# Side-chain swaps in a nanobody directed at DDX59

The target is the helicase C-terminal domain of human probable ATP-dependent RNA helicase DDX59.

Target sequence: NVRQIILWVEDPAKKKKLFEILNDKKLFKPPVLVFVDCKLGADLLSEAVQKITGLKSISIHSEKSQIERKNILKGLLEGDYEVVVSTGVLGRGLDLISVRLVVNFDMPSSMDEYVHQIGRVGRLGQNGTAITFINNNSKRLFWDIAKRVKPTGSILPPQLLNSP

Starting nanobody, numbered sequentially along the chain: EVQLLESGGGEVQPGGSLRLSCAASGFTLYFSPMSWYRQAPGKQREWVSTILREFPPRYAESVKGRFTISRDNAKNTLYLQMSSLRAEDTAVYYCATDPSGRSSGFRPEDEDYWGQGTLVTVKP

A model of the two together, with the target as the first chain:
């Protein structure tokens, strides 16, 4: 069961909002999985998380070898990392990971990807939260997001609802 | 069509300063990794610096503390402020980008688009 929270966050403000989430004791349930839209962005954001918050953070993406990705995912399960920043679904290893908090730092390019990413939350009867940052860069998905999230009872940003 | 145009190169005395510009068109540079590279005579093209969105910029060790990468989003222009220039900084400087995200960066072979280059000469 996944609580889906949609926040209106402009790109320059996304980093600050992520840090606020990671410092919020009600929301932060390590390990946390954070999704971004490019590989370099994953590396840079992971470094910023560790530097600013002190949390153990690492990135995972397709430029990492399959052995590296396996070791990172193993470390996540064993508590070696509190935050993992990824460019998306990187294969079967990530499919097996269950966390209590997912943050879509960047909105995925499709609803199929969105559903897959939030599916990392709330396994084995535990509740979980998926927080997604949205702005006009994902305007083409606004109707699909509203259609999926509105029935859950979550409050949607007015900027999304009032978009033509 | 993506185009990158460098300018601002020239001759400078050791210890001097220059600011390079890279005017970008055909895409919004804020959302793409934007990099500077340089190629000295007889050497391979080497990475200098990269900027992406609001993330901290990265620099090659050889230029750290002397060069500053920046951009002006309203002008869609990338900059490289160079100070404390040395003879070994003499090179053709290029801006480049890989909007497709094929690599986590720092390698010339992974860049999709290149500018024509601008020559920086630091006099002996």
């Amino acid at each position: 069961n996944v609580r889906q929270i949609i926040l209106w966050v402009e790109d320059p403000a996304k980093k600050k909002k992520l840090f606020e989430i990671l410092n919020d004791k009600k929301l932060f349930k390590p390990p946390v999985l954070v999704f971004v839209d490019c590989k370099l962005g994953a590396d840079l954001l992971s470094e910023a998380v560790q530097k600013i918050t002190g949390l153990k953070s690492i990135s995972i993406h397709s430029e990492k070898s399959q052995i590296e990705r396996k070791n990172i995912l193993k470390g996540l399960l064993e508590g070696d990392y509190e935050v993992v920043v990824s460019t998306g679904v990187l294969g079967r290893g990530l499919d097996l990971i269950s966390v209590r908090l997912v943050v879509n730092f960047d909105m995925p390019s499709s609803m199929d990807e969105y559903v897959h990413q939030i599916g990392r939350v709330g396994r084995l009867g535990q509740n979980g939260t998926a927080i997604t940052f949205i702005n006009n860069n994902s305007k083409r998905l606004f109707w699909d997001i509203a259609k999926r999230v509105k029935p859950t009872g979550s409050i949607l940003p007015p900027q999304l609802l009032n978009s033509p | 069509e993506v185009q990158l145009l460098e300018s601002g190169g020239g001759e400078v005395q050791p210890g001097g300063s220059l600011r390079l510009s890279c005017a970008a068109s055909g895409f919004t540079l804020y959302f793409s990794p934007m990099s500077w590279y340089r190629q000295a005579p007889g050497k391979q093209r080497e990475w200098v610096s990269t900027i992406l969105r609001e993330f901290p910029p990265r620099y090659a060790e050889s230029v750290k503390g002397r060069f500053t990468i920046s951009r002006d989003n309203a002008k869609n222009t990338l900059y490289l402020q160079m100070s404390s220039l040395r003879a070994e900084d003499t090179a053709v400087y290029y801006c480049a980008t890989d909007p497709s995200g094929r690599s986590s960066g720092f390698r010339p072979e992974d860049e999709d688009y290149w500018g024509q280059g601008t020559l920086v000469t630091v006099k002996p």

All structures and effects on binding described here are computed predictions, not measurements.

## 1. R53K, P56F and R102D

According to the prediction, the R53K/P56F/R102D variant binds far worse than the starting design, which remains the working design. Originally, binder Arg53 forms salt bridges with target Asp37 and Asp106, binder Pro56 grazes target Lys15, and binder Arg102 makes a backbone hydrogen bond to target Lys39. The variant cannot be placed reliably, and no single swap can be blamed.

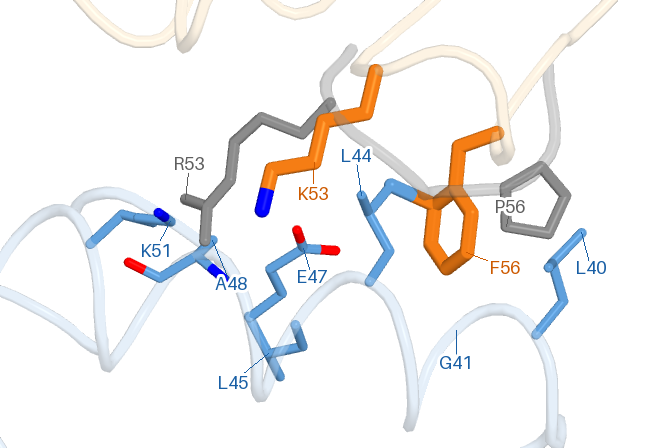
R53K and P56F near target Leu40, Leu44 and Leu45, with the old binder laid onto the new pose (old side chains gray, new ones orange, target residues blue). Only one of the repeated predictions is pictured each time, with dashes for its possible hydrogen bonds; the discussion ignores those that don't recur across predictions.

## 2. E54Y

With E54Y, predicted binding goes up, and the variant becomes the working design. In the binder's CDR2 loop, Glu54 rests against target Pro12. Tyr54 keeps its backbone hydrogen bond to target Lys15, packs against target Asp11, Lys14, Phe105 and Asp106, and hydrogen-bonds to Lys14 and Asp106. A neutral ring with a hydroxyl probably suits this partly acidic patch better than a carboxylate does.

Elsewhere, binder Tyr30 and Arg53 gain polar contacts with target Asp11, while binder Phe31, Pro33 and Arg58 lose their contacts with target Asp11, Leu40 and Glu47, respectively.

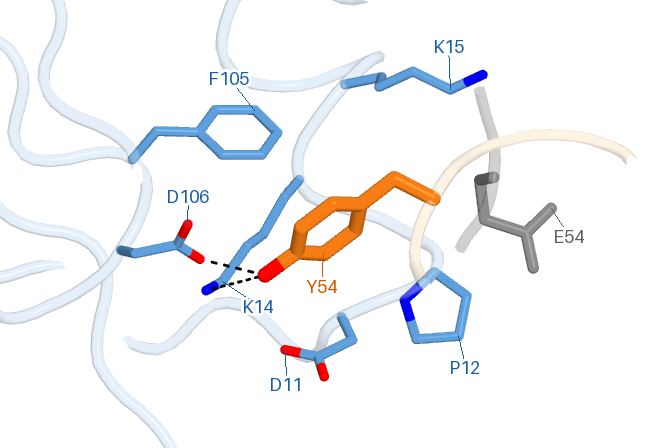
E54Y among target Asp11, Lys14, Phe105 and Asp106.

## 3. R102E, S104T and P108A

In the R102E/S104T/P108A variant, the modelled interaction is essentially preserved, and the working design stays unchanged. In CDR3, binder Arg102 and Ser104 only skim the target. Glu102 makes a backbone hydrogen bond to target Lys39 and a hydrogen bond to target Ser62, while Thr104 leans on Lys39. Binder position 108 has no lasting contact either way. The added contacts bring no evident net benefit.

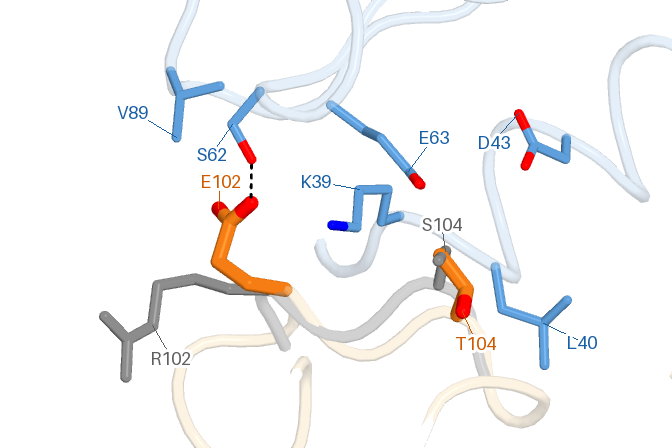
R102E and S104T beside target Lys39, Ser62 and Glu63.

## 4. R102E, S103A and S104T

Given R102E, S103A and S104T, the variant is expected to fall slightly short of the working design and is set aside. Binder Glu102 adds a salt bridge with target Lys39 to the bonds seen in step 3, while Ala103 and Thr104 remain as peripheral as the serines they replace. Binder Tyr30 stops packing against target Asp11, which may offset the favorable charge pairing.

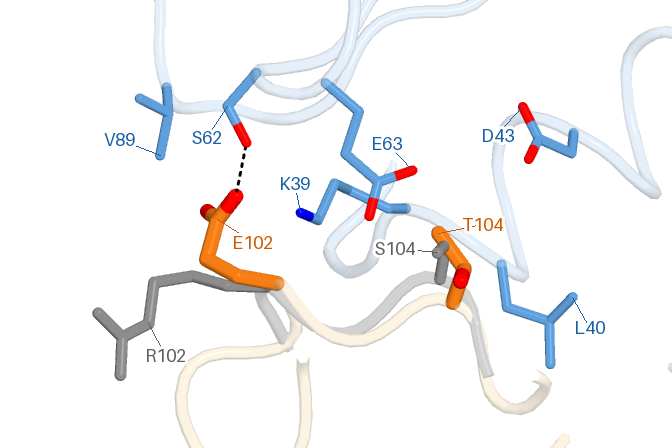
R102E and S104T with target Lys39, Leu40, Ser62 and Glu63.

## 5. S32H, P33V, R53K and S104T

The computed change in binding for S32H, P33V, R53K and S104T is negligible, and they are not adopted. In CDR1, binder position 32 stays out of steady contact, and Val33 meets target Cys38 more lightly than proline did. Binder Lys53 retains the salt bridges to target Asp37 and Asp106, giving up both the bridge to Asp11 and an unfavorable approach to Lys14. At target Lys39, binder Thr104 gains packing while binder Gly101 loses a backbone hydrogen bond. These changes may cancel.

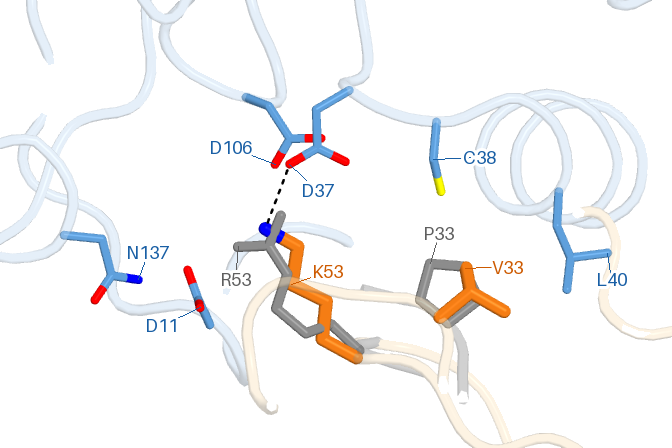
R53K and P33V near target Asp11, Asp37, Cys38 and Asp106.

## 6. S103A

The prediction has the S103A variant binding worse than the working design, so the swap is dropped. Serine and alanine alike only brush target Lys39 and Leu40, leaving no local explanation. Binder Tyr30 and Leu52 lose packing against target Asp11 and Leu44, respectively, which may outweigh the new contacts of binder Ser104 with target Glu63 and binder Phe106 with target Leu40.

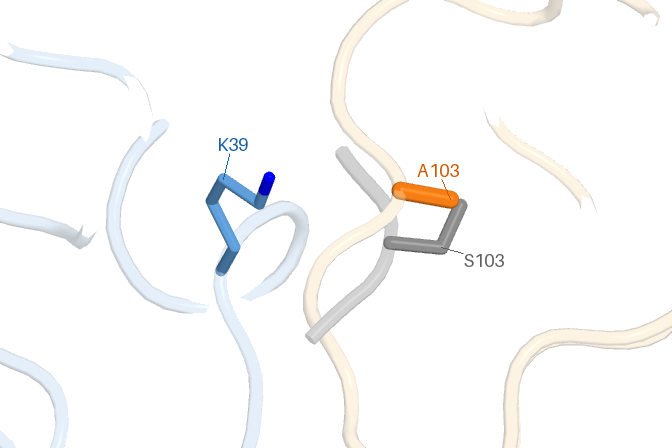
S103A beside target Lys39.

## 7. S103Y

If S103Y is made instead, predicted binding goes down, and serine stays. Unlike serine, binder Tyr103 lies against target Lys39 and Glu63 and makes a backbone hydrogen bond to Lys39. Binder Arg102 and Phe106 also gain contacts. As with alanine, however, binder Leu52 parts from target Leu44, suggesting that changes here can disturb CDR2 packing.

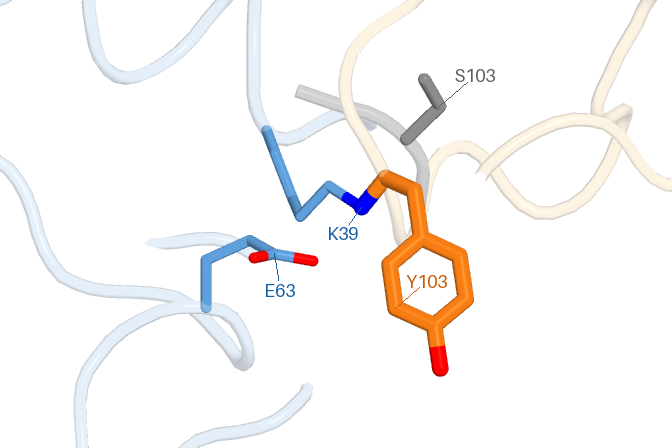
S103Y beside target Lys39 and Glu63.

## 8. R53H, Y54W and R102W

In the R53H/Y54W/R102W variant, the modelled interaction is greatly weakened, and the working design stands. The swaps replace binder Arg53 with its salt bridges, Tyr54 with its hydrogen bonds, and the lightly engaged Arg102. Histidine is mostly uncharged and tryptophan lacks a hydroxyl, so lost polar contacts are a plausible cause, but no trustworthy pose emerges to confirm this.

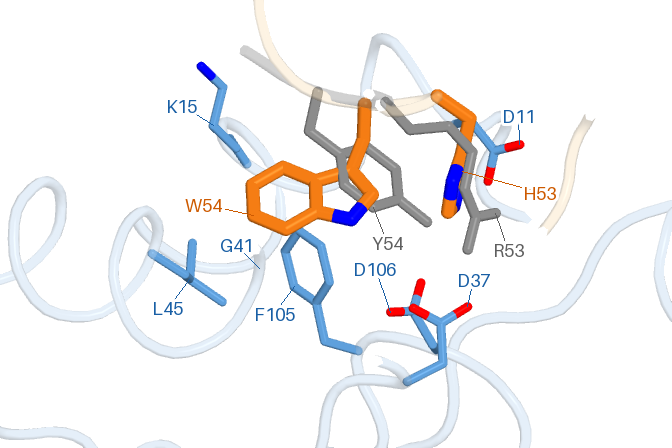
Y54W and R53H near target Asp11, Asp37, Phe105 and Asp106.

## 9. R58L, R102E, S103A and S104T

Given R58L, R102E, S103A and S104T, the variant is expected to surpass the working design, and it takes that role. Binder Arg58 lay against target Leu44, whereas Leu58 settles on target Leu40. Binder Glu102 forms a salt bridge with target Lys39, binder Thr104 packs against target Lys39 and Glu63, and binder Ala103 stays marginal.

Only R58L separates this variant from step 4, so it accounts for the gain in this background. With the arginine's salt bridge already lost in step 2, a nonpolar side chain probably matches the target's leucine patch better.

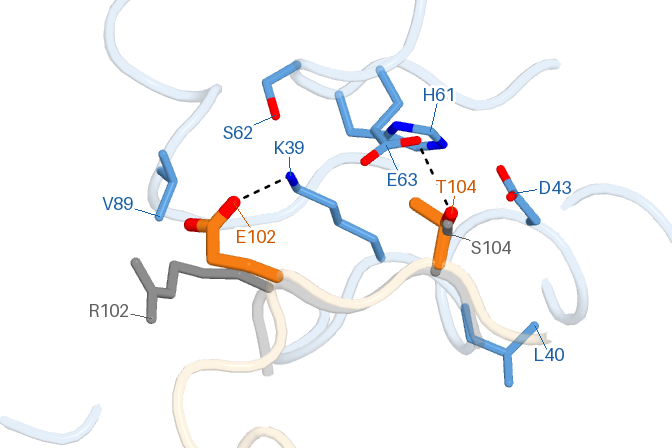
R102E and S104T near target Lys39, Leu40 and Glu63.

## 10. P33V, R53K and F106K

For P33V, R53K and F106K, the computed change in binding is a slight increase, and all are carried forward. Binder Val33 preserves the packing against target Cys38. Binder Lys53 again bridges target Asp37 and Asp106 while leaving Asp11 and the like-charged Lys14. Binder Lys106 gives up the phenylalanine's contact with target Leu40. Reduced repulsion may help, but the same relief brings no net gain in step 5, so the cause is unresolved.

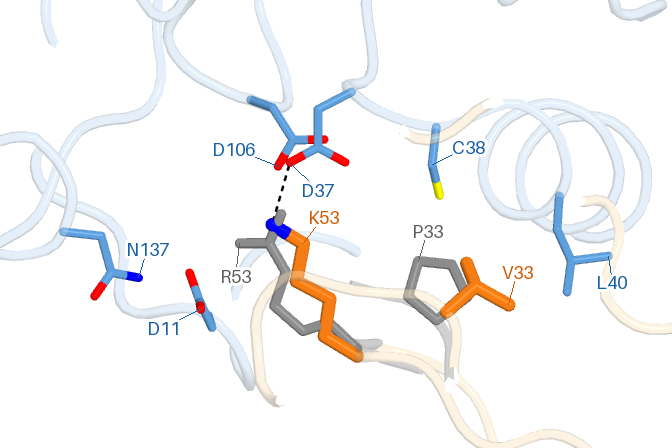
R53K and P33V with target Asp37, Cys38, Leu40 and Asp106.

## 11. Y54E, E102R and K106F

According to the prediction, the Y54E/E102R/K106F variant binds worse than the working design, and these reversions are discarded. Binder Glu54 touches target Asp11 and Pro12 but makes none of the tyrosine's hydrogen bonds. Binder Arg102 cannot form a salt bridge with target Lys39, and binder Phe106 hardly reaches target Leu40. Packing also rearranges at binder Leu52, Phe55 and Leu58. Step 2 suggests that removing the tyrosine contributes to the decline.

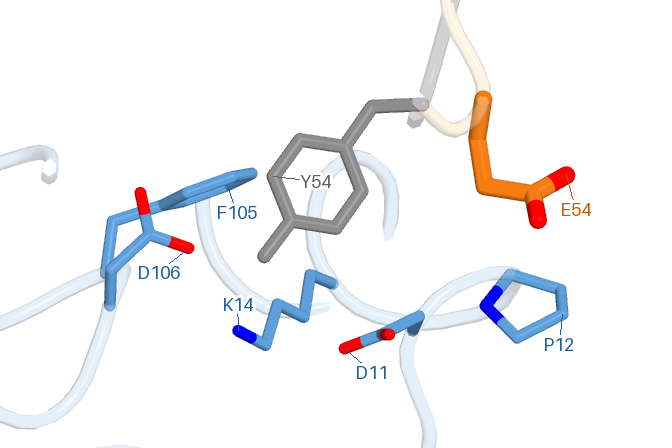
Y54E among target Asp11, Pro12, Lys14 and Asp106.

## 12. L52I, P99L and S100K

With L52I, P99L and S100K, predicted binding rises, giving a new working design. Binder Ile52 keeps the contact with target Leu40 but not that with Leu44. Binder position 99 has no steady contact before or after, and Lys100 loses the serine's faint touch on target Asp37. The contacts do not explain the gain, though they show that position 52 can leave target Leu44 without a net penalty.

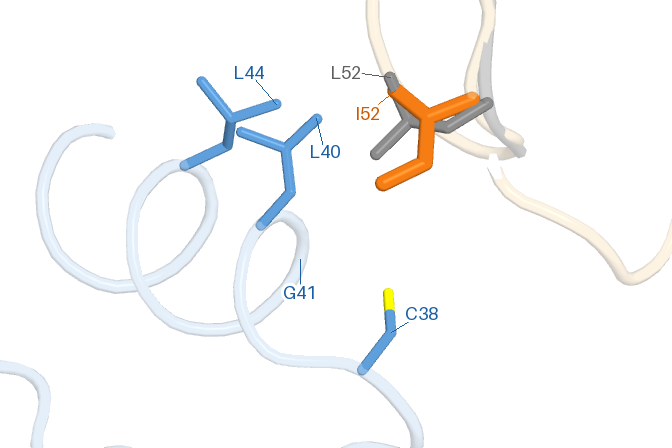
L52I near target Cys38, Leu40, Gly41 and Leu44.

## 13. E102W, T104F and D110G

In the E102W/T104F/D110G variant, the modelled interaction is much weaker, and the swaps are rejected. The pose shifts: binder positions 102 and 104 leave target Lys39, with Trp102 bonding backbone to backbone with target Asp37 and Phe104 engaging target Ser109. Binder Gly101 switches its backbone bond from target Lys39 to Cys38. Binder Gly110 removes a like-charge approach to target Glu63, but another appears between binder Lys100 and target Lys39. The bulky rings may push CDR3 out of register.

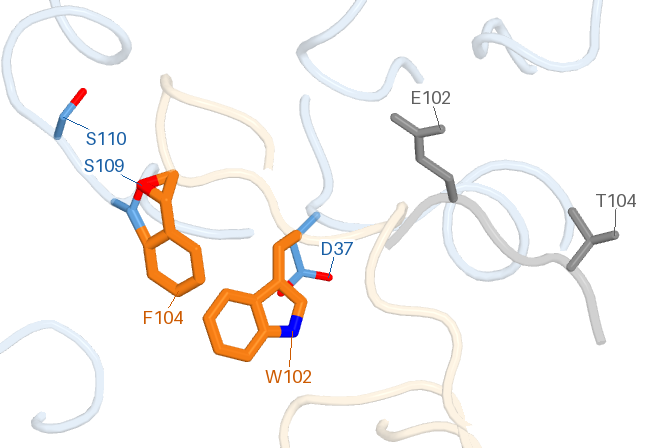
T104F and E102W near target Asp37, Ser109 and Ser110, with the old binder laid onto the new pose.

## 14. G101I

Given G101I, binding is expected to fall far short of the working design's, so glycine is retained. Binder Gly101 shares a main-chain hydrogen bond with target Lys39, whereas Ile101 merely grazes target Asp37. New contacts from binder Tyr54 and Glu102 do not compensate. A branched side chain probably blocks the close approach or backbone conformation that glycine allows.

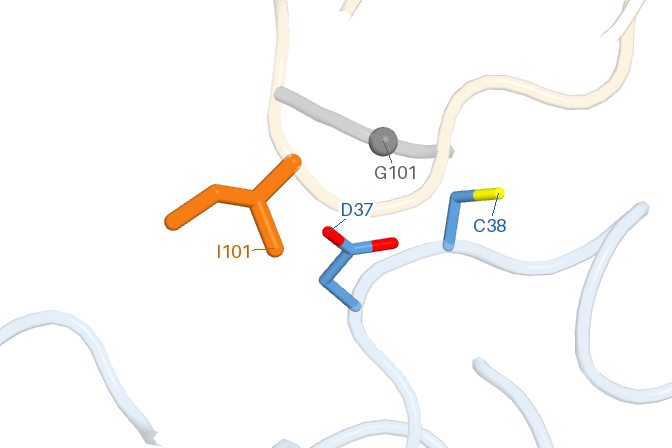
G101I beside target Asp37 and Cys38.

## 15. F31D, A103S and R107K

Computed binding shows essentially no change for F31D, A103S and R107K, and the working design is kept. Binder Asp31 loses the phenylalanine's packing against target Asn137, while Ser103, like alanine, only skims target Leu40. Binder Lys107 maintains the arginine's salt bridge with target Glu63, suggesting that either positive side chain can serve.

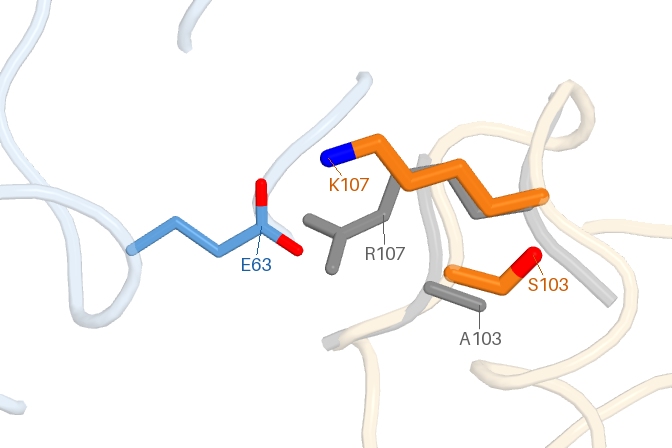
R107K and A103S with target Glu63.

## What the target wants from a binder

The best design overall comes from step 12 and is predicted to bind far better than the starting nanobody. It carries P33V, L52I, R53K, E54Y, R58L, P99L, S100K, R102E, S103A, S104T and F106K.

Final sequence: EVQLLESGGGEVQPGGSLRLSCAASGFTLYFSVMSWYRQAPGKQREWVSTIIKYFPPLYAESVKGRFTISRDNAKNTLYLQMSSLRAEDTAVYYCATDLKGEATGKRPEDEDYWGQGTLVTVKP

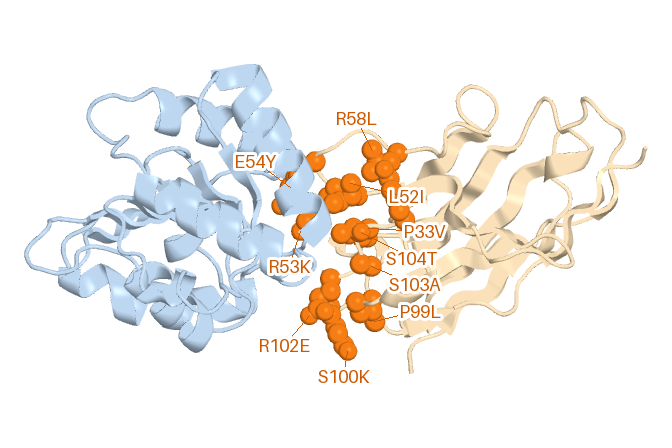
The whole final complex, with the target pale blue, the binder pale orange and side chains that differ from the start as orange spheres.

The predictions favor an interface built largely on CDR2. The clearest preferences there are binder Tyr54, whose ring and hydroxyl suit the patch around target Lys14 and Asp106, and nonpolar Leu58 against target Leu40. Binder Val33, Ile52 and Phe55 extend the nonpolar cover over target Cys38, Leu40, Leu44 and Leu45, while lysine or arginine at binder position 53 pairs with target Asp37.

In CDR3, the predictions favor Gly101 for its backbone bond to target Lys39, and accept either arginine or lysine at binder position 107 opposite target Glu63. They argue against glutamate at binder position 54 and a branched side chain at 101. Less certainly, they disfavor large aromatic residues across binder positions 102 to 104, where only tyrosine at 103 was tested alone.